The target is a DUF1161 domain-containing protein from Enterobacterales.

Target sequence: MRKIIVGVSLSLICFSGMATTYTKEQLNSMVGAGNYPEQGETRVVDSKPMAFEDCKNAASNMFSAISDHYPVRTVVDSSLLYIGKAWTNDGVVMVACSEPDKKMVVSQSPYK

Starting minibinder: SDREEKLYALSQFFQLNVDAAIADGKTPEEVKERMEDLADRLGIADIIGLYFRFDKAKDRLIVNFYYKQ

A model of the two together, with the target as the first chain:
Amino acid sequence: MRKIIVGVSLSLICFSGMATTYTKEQLNSMVGAGNYPEQGETRVVDSKPMAFEDCKNAASNMFSAISDHYPVRTVVDSSLLYIGKAWTNDGVVMVACSEPDKKMVVSQSPYK
Amino acid sequence: SDREEKLYALSQFFQLNVDAAIADGKTPEEVKERMEDLADRLGIADIIGLYFRFDKAKDRLIVNFYYKQ
């Protein structure tokens, strides 16, 4: 029954079928080894003015809730730019904090 | 690798800013200036170079990164 070709039935939108997903165990293993799954097109989920330190605190709180289950990494961390990522079962959530822009951007990418 | 992921994340951050500026009505030249200024203000302009191309299939201004060394 796992041979059901559900992805083929969506050929009008996606020829390869349903979106690629991973289990939390797979993601913890892959990301822990530095093997990052390939990402599809990134989409902005939220973008709003925010002081840099407040933005980092908000990102930390959001990722703390996720990190009990899925891998979370701080990918860029400087005095001027923070980028954190969480690899969830069906995609990647990214939070970017920019001191020069005073802005928080939250985005999401599916897996390829 | 971690280094490749860091570069990828930076490029995606810049691409989101390019897309936002275009949506706000900026010209490609204005966008290029703003992104190069952002790289300077982020302290990465001496390590990372930017180049831009227009993707006709997606009707989109694409920013790419390269290491200057």

Every structure and binding effect here is computed, not measured.

Problem: The binder swap p.Asp2Leu improves on the starting design, our first incumbent. Agree or disagree?

Solution: Disagree; predicted binding is about equal, and the incumbent stays. Asp2, in the binder's first helix, hydrogen-bonds to target Tyr36, whereas leucine only grazes that residue. The bond seems dispensable in this setting.

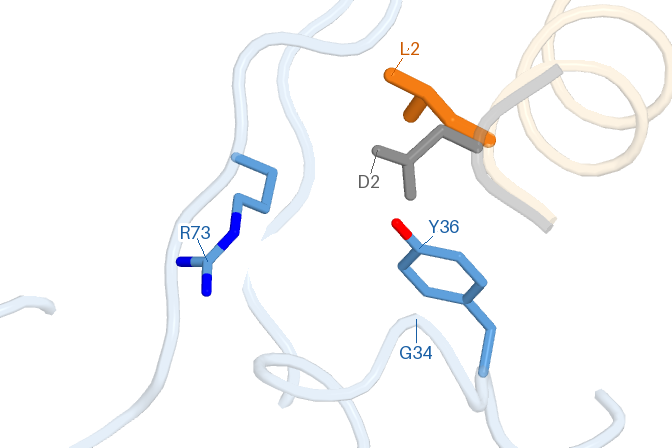
The p.Asp2Leu swap, with the old side chain gray, the new one orange, and target Gly34, Tyr36 and Arg73 blue. Dashes in these pictures mark polar contacts in a single prediction; the text follows the consensus of the predictions, so the two can differ.

Problem: May I ask whether p.Lys6Met with p.Leu42Asp reduces the binder's hold?

Solution: Yes, the predicted hold is greatly reduced. Lys6 in the first helix rests on target Val76, and Leu42 in the second on target Leu80, Leu81 and Pro100. The variant cannot be placed reliably. A charge against that greasy patch is probably costly, but neither swap is tested alone.

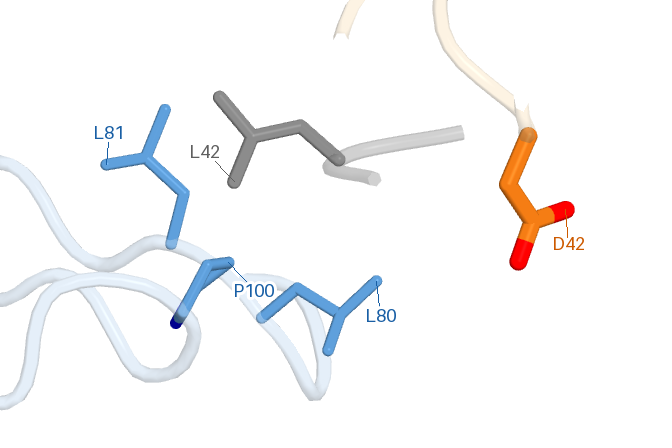
The p.Leu42Asp swap, laid onto the earlier pose beside target Leu80, Leu81 and Pro100.

Problem: Is p.Tyr8Leu likely to gain or lose affinity?

Solution: Likely neither; predicted affinity holds, and Tyr8 stays. This first-helix ring lies against target Gln39, while leucine merely brushes Gln39 and Lys85. Binder Arg41 also loses its hydrogen bond to the backbone of target Pro100, so neither interaction looks decisive.

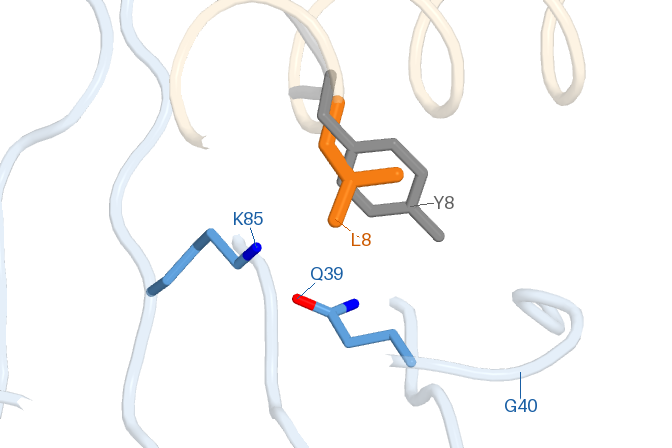
The p.Tyr8Leu swap near target Gln39, Gly40 and Lys85.

Problem: How does p.Ala9Ile stack up against the incumbent?

Solution: Far behind it in predicted binding. Ala9, in the first helix, sits against target Ile83, and with isoleucine no dependable pose emerges. A space that suits a methyl group probably cannot take a bulky, branched side chain.

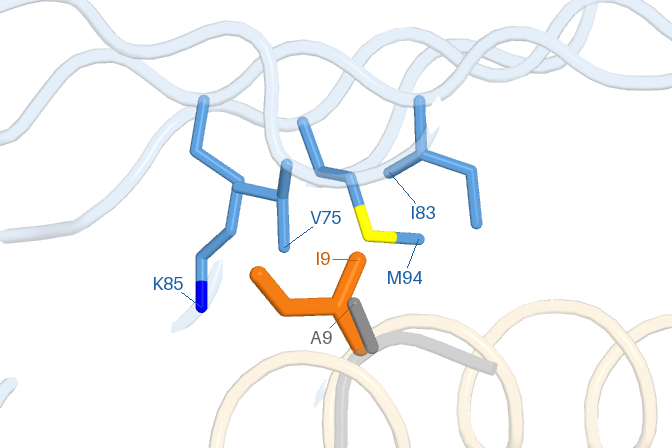
The p.Ala9Ile swap, laid onto the earlier pose among target Val75, Ile83, Lys85 and Met94.

Problem: Would you kindly say whether p.Glu5Ile with p.Gly43Gln binds more tightly or more loosely?

Solution: Far more loosely, by prediction. Glu5, in the first helix, leans on target Tyr36 and forms a salt bridge with target Lys85; Gly43, in a binder loop, makes no lasting contact. The variant finds no convincing placement. Losing the charge pair or the glycine's flexibility could each be responsible.

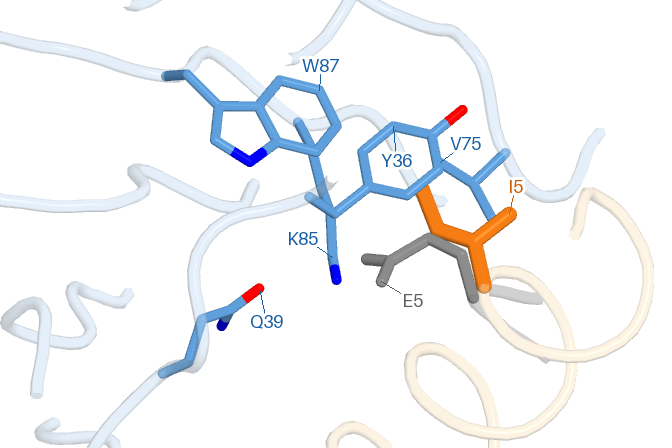
The p.Glu5Ile swap with target Tyr36, Lys85 and Trp87.

Problem: The p.Leu10Ile variant is a better binder than the incumbent. Agree or disagree?

Solution: Agree; it is predicted to bind far better and becomes the incumbent. Both side chains reach from the first helix to target Val76, and binder Phe13 loses its contact with target Ile83. These contacts do not explain the gain, though isoleucine's branching may fit the hydrophobic surface better.

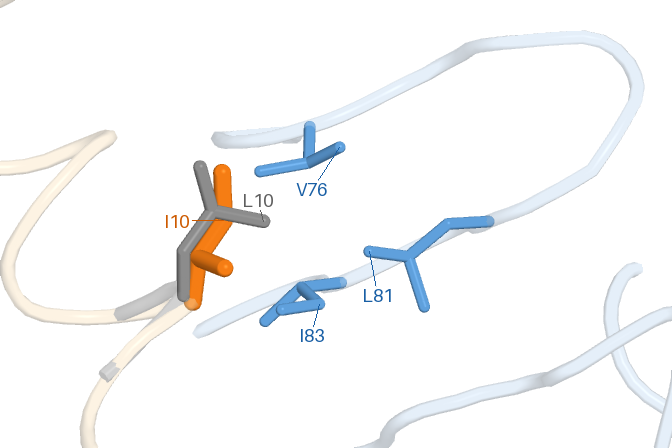
The p.Leu10Ile swap beside target Val76, Leu81 and Ile83.

Problem: With Ile10 now in the binder, does p.Tyr8Leu reduce its hold?

Solution: No, the modelled hold is essentially unaffected, and the incumbent stays. Packing on target Gln39 again gives way to a light touch on Gln39 and Lys85. Binder Ala9 and Leu16 pick up target Val75 and Arg43, respectively, without net benefit.

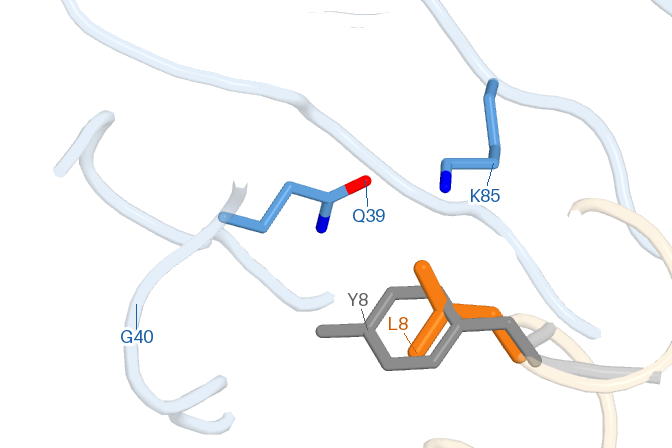
The p.Tyr8Leu swap with target Gln39, Gly40 and Lys85.

Problem: Should we expect p.Glu5Lys to gain or lose affinity?

Solution: It is expected to lose affinity. Glu5 packs against target Tyr36 and Lys85 and pairs with the latter's charge. Lysine keeps no stable contact, and the binder sits differently, plausibly because like charges now repel.

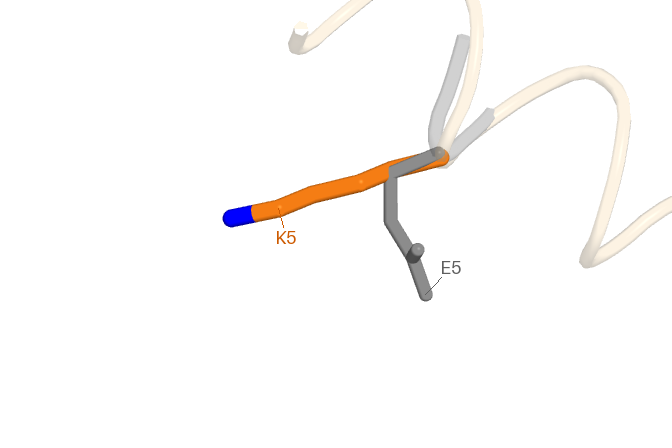
The p.Glu5Lys swap, with the old binder laid onto the new pose and no target residue near enough to draw.

Problem: Where does p.Leu42Pro stand against the incumbent?

Solution: Far behind in computed binding. Leucine's packing on target Leu80, Leu81 and Pro100 disappears, and proline may also distort the second helix. New contacts do not compensate: binder Ala9 meets target Val75, binder Phe13 meets target Ser98, and binder Arg34 forms a salt bridge with target Asp101.

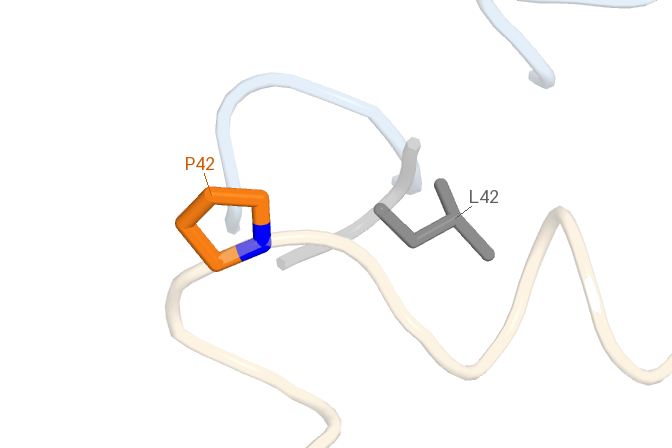
The p.Leu42Pro swap, with the old binder laid onto the new pose and no target residue within drawing range.

Problem: Could you tell me whether p.Asp2Thr binds more tightly or more loosely?

Solution: More loosely, the prediction says. The hydrogen bond to target Tyr36 goes, as does the bridge from binder Glu5 to target Lys85, although binder Lys6 gains target Val75. Since leucine is tolerated at position 2 in the starting design, the lost bridge may matter more than the lost hydrogen bond.

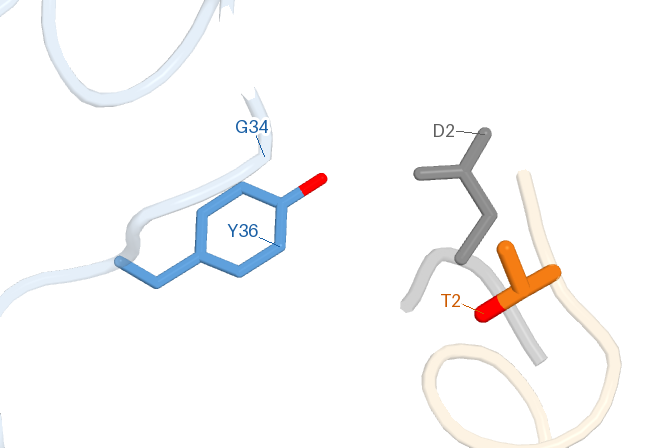
The p.Asp2Thr swap near target Gly34 and Tyr36.

Problem: Combining p.Leu38Ala and p.Leu42Trp makes a better binder. Agree or disagree?

Solution: Disagree; predicted binding is far worse. In the second helix, Leu38 skims target Ser98 and Asp101, while Leu42 nestles against target Leu80, Leu81 and Pro100. The variant has no trustworthy pose. Tryptophan may be too large for the patch, but this round cannot separate the swaps.

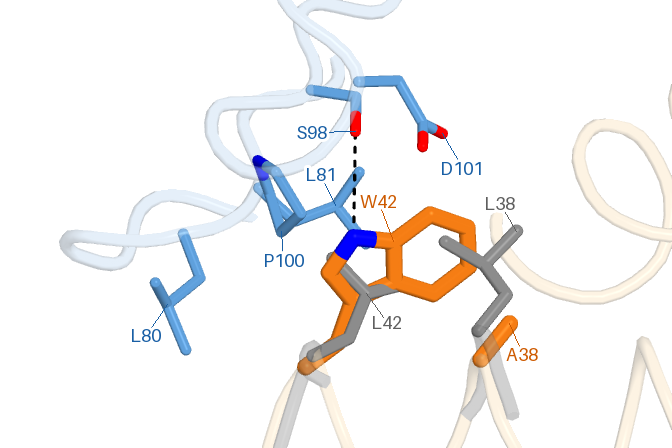
The p.Leu42Trp and p.Leu38Ala swaps with target Leu80, Leu81, Ser98, Pro100 and Asp101.

Problem: If you don't mind my asking, does p.Gln12Gly weaken the hold?

Solution: Yes, the computed hold is much weaker. Gln12 hydrogen-bonds to target Thr42, and with glycine the binder's placement becomes uncertain. Glycine removes the bonding side chain and probably destabilizes the first helix too.

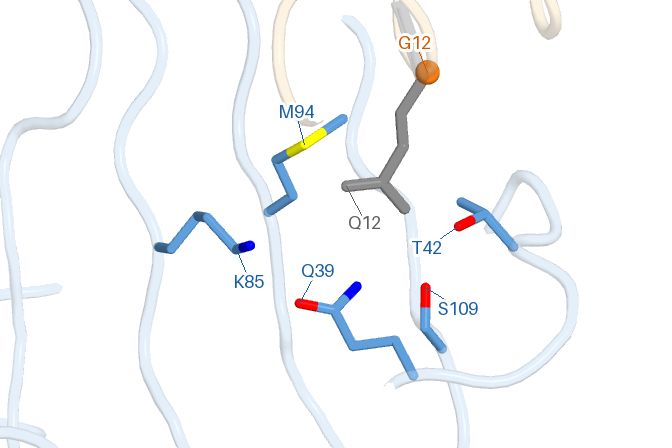
The p.Gln12Gly swap among target Thr42, Met94 and Ser109.

Problem: Is affinity likely to rise or fall with p.Gln12Ser?

Solution: It is predicted to fall. Serine lies against target Met94 but lacks the bond to target Thr42, and a new contact between binder Leu16 and target Arg43 does not make up for it. Though polar, serine appears too short for glutamine's job.

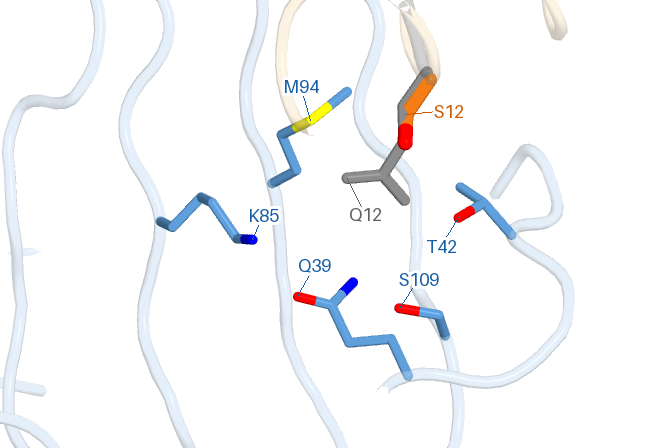
The p.Gln12Ser swap among target Thr42, Met94 and Ser109.

Problem: How does p.Glu36Phe compare with the incumbent?

Solution: It comes out ahead in predicted binding and is carried forward. Neither residue at this second-helix position steadily touches the target, so contacts offer no explanation. An effect on the binder's own packing is possible.

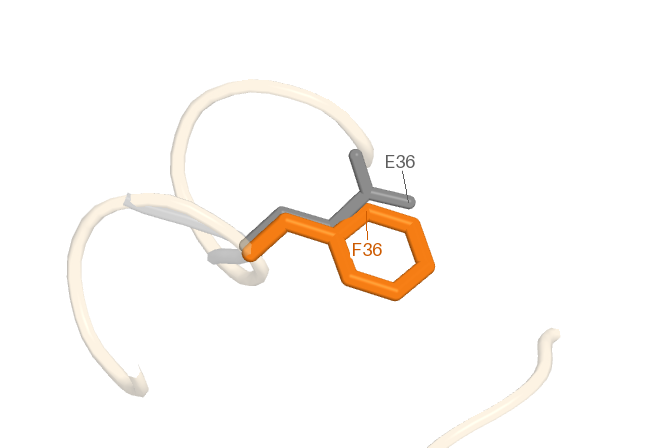
The p.Glu36Phe swap, with no target residue close enough to show.

Problem: Would you say p.Phe13Ile binds more tightly or more loosely than the incumbent?

Solution: Far more loosely, as modelled. Phe13, in the first helix, presses on target Leu81 and Ala96. Isoleucine keeps Ala96 but trades Leu81 for target Ile83 and Met94. Meanwhile binder Gln12 loses target Met94, and binder Leu42 loses target Leu80. The aromatic ring may help seat both helices.

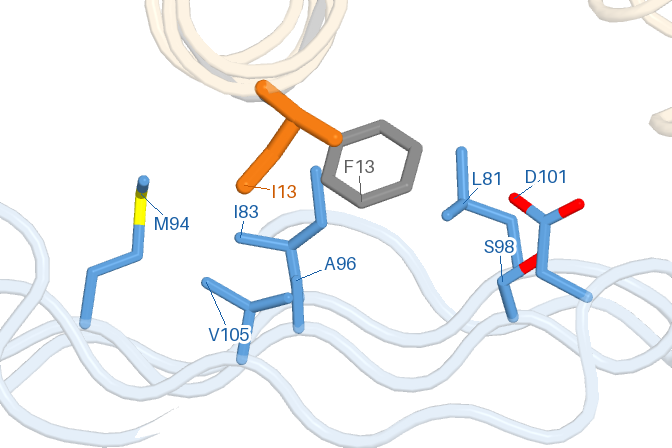
The p.Phe13Ile swap with target Leu81, Ile83, Met94 and Ala96.

Problem: The p.Glu5Asp variant outbinds the incumbent. Agree or disagree?

Solution: Disagree; it is predicted to bind far worse. Aspartate still touches target Tyr36, but its salt bridge goes to target Arg73 instead of Lys85. Charge alone seems insufficient, and glutamate's extra length probably lets it reach Lys85.

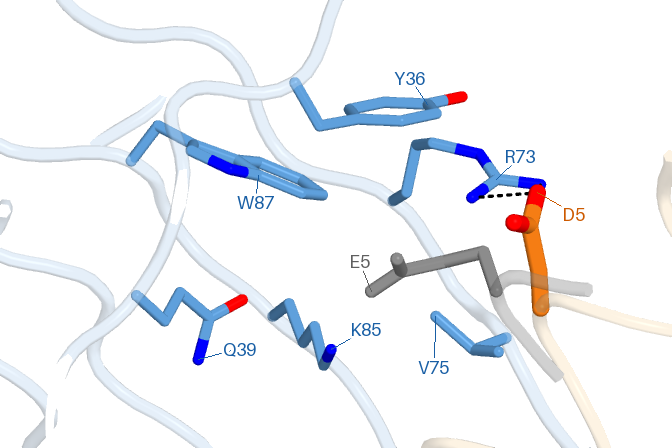
The p.Glu5Asp swap near target Tyr36, Arg73 and Lys85.

Problem: Might I ask whether p.Glu33Ala with p.Ile47Thr loosens the hold?

Solution: No, the predicted hold becomes firmer, and both swaps join the incumbent. Binder positions 33, in the second helix, and 47, in a loop, have no persistent target contact before or after. The contacts leave the gain unexplained, and neither swap can claim it alone.

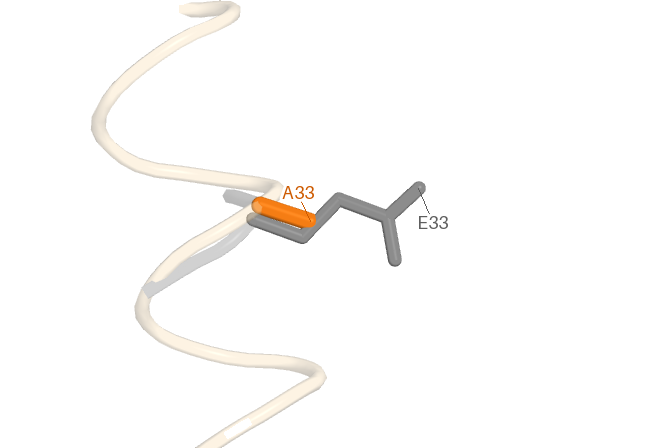
The p.Glu33Ala swap, with no target residue near enough to draw.

Problem: Do you expect p.Lys6Ala to gain or lose affinity?

Solution: Likely neither; computed affinity holds, and Lys6 stays. Lysine rests on target Val76, whereas alanine only grazes Val75 and Val76. Binder Ala9 loses target Val75, while binder Arg41 gains a hydrogen bond to the backbone of target Pro100. The long side chain appears optional.

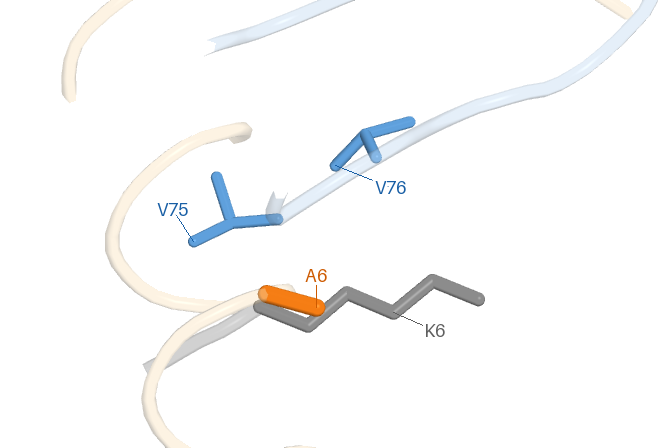
The p.Lys6Ala swap beside target Val75 and Val76.

Problem: How does p.Phe65Met stack up against the incumbent?

Solution: Ahead of it in predicted binding, so it takes over. Position 65 lies in the binder's second strand, where neither residue keeps contact with the target. The contacts give no reason, though flexible methionine might settle better within the binder's fold.

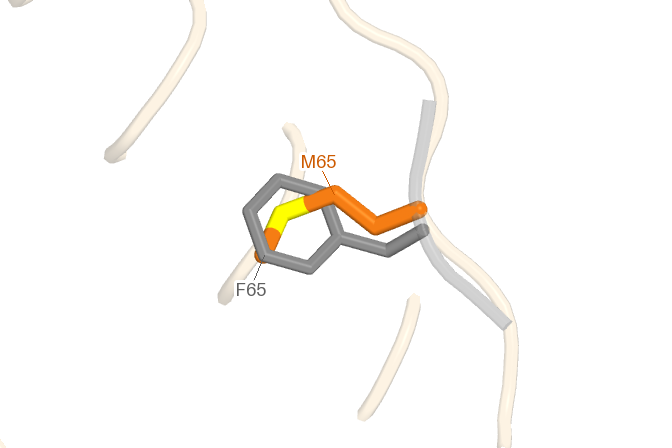
The p.Phe65Met swap, with no target residue within drawing range.

The best design overall carries p.Leu10Ile, p.Glu33Ala, p.Glu36Phe, p.Ile47Thr and p.Phe65Met, and is predicted to bind far better than the start, with a confidently modelled interface.

Final sequence: SDREEKLYAISQFFQLNVDAAIADGKTPEEVKARMFDLADRLGIADTIGLYFRFDKAKDRLIVNMYYKQ

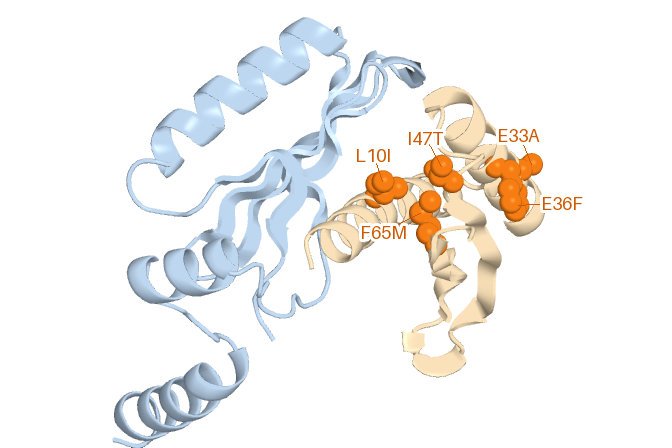
The whole final complex, with the target pale blue, the binder pale orange, and side chains that differ from the start as orange spheres.

What, then, does this target want? The predictions favor a first helix whose hydrophobic side chains closely fit the target's strands: a small Ala9 against target Val75 and Ile83, a branched Ile10 on target Val76, and an aromatic Phe13 over target Leu81 and Ala96. Beside these they favor polar side chains with enough reach, Glu5 for target Lys85 and Gln12 for target Thr42 and Ser109. From the second helix, Leu42 covers target Leu80, Leu81 and Pro100.

Binder Leu16 rests on target Thr42 and Val44, and binder Arg41 and Arg60 form salt bridges with target Asp101 and Glu41, respectively, though no round tests these positions. Binder positions 2, 6 and 8 tolerate some change, and positions away from the interface can improve predicted binding.

In the binder, the predictions argue against threonine at position 2, a shortened or reversed charge at 5, bulk at 9, a short side chain at 12, isoleucine in place of the ring at 13, and proline at 42. Aspartate and tryptophan at 42 are also suspect, though each appears only alongside another swap.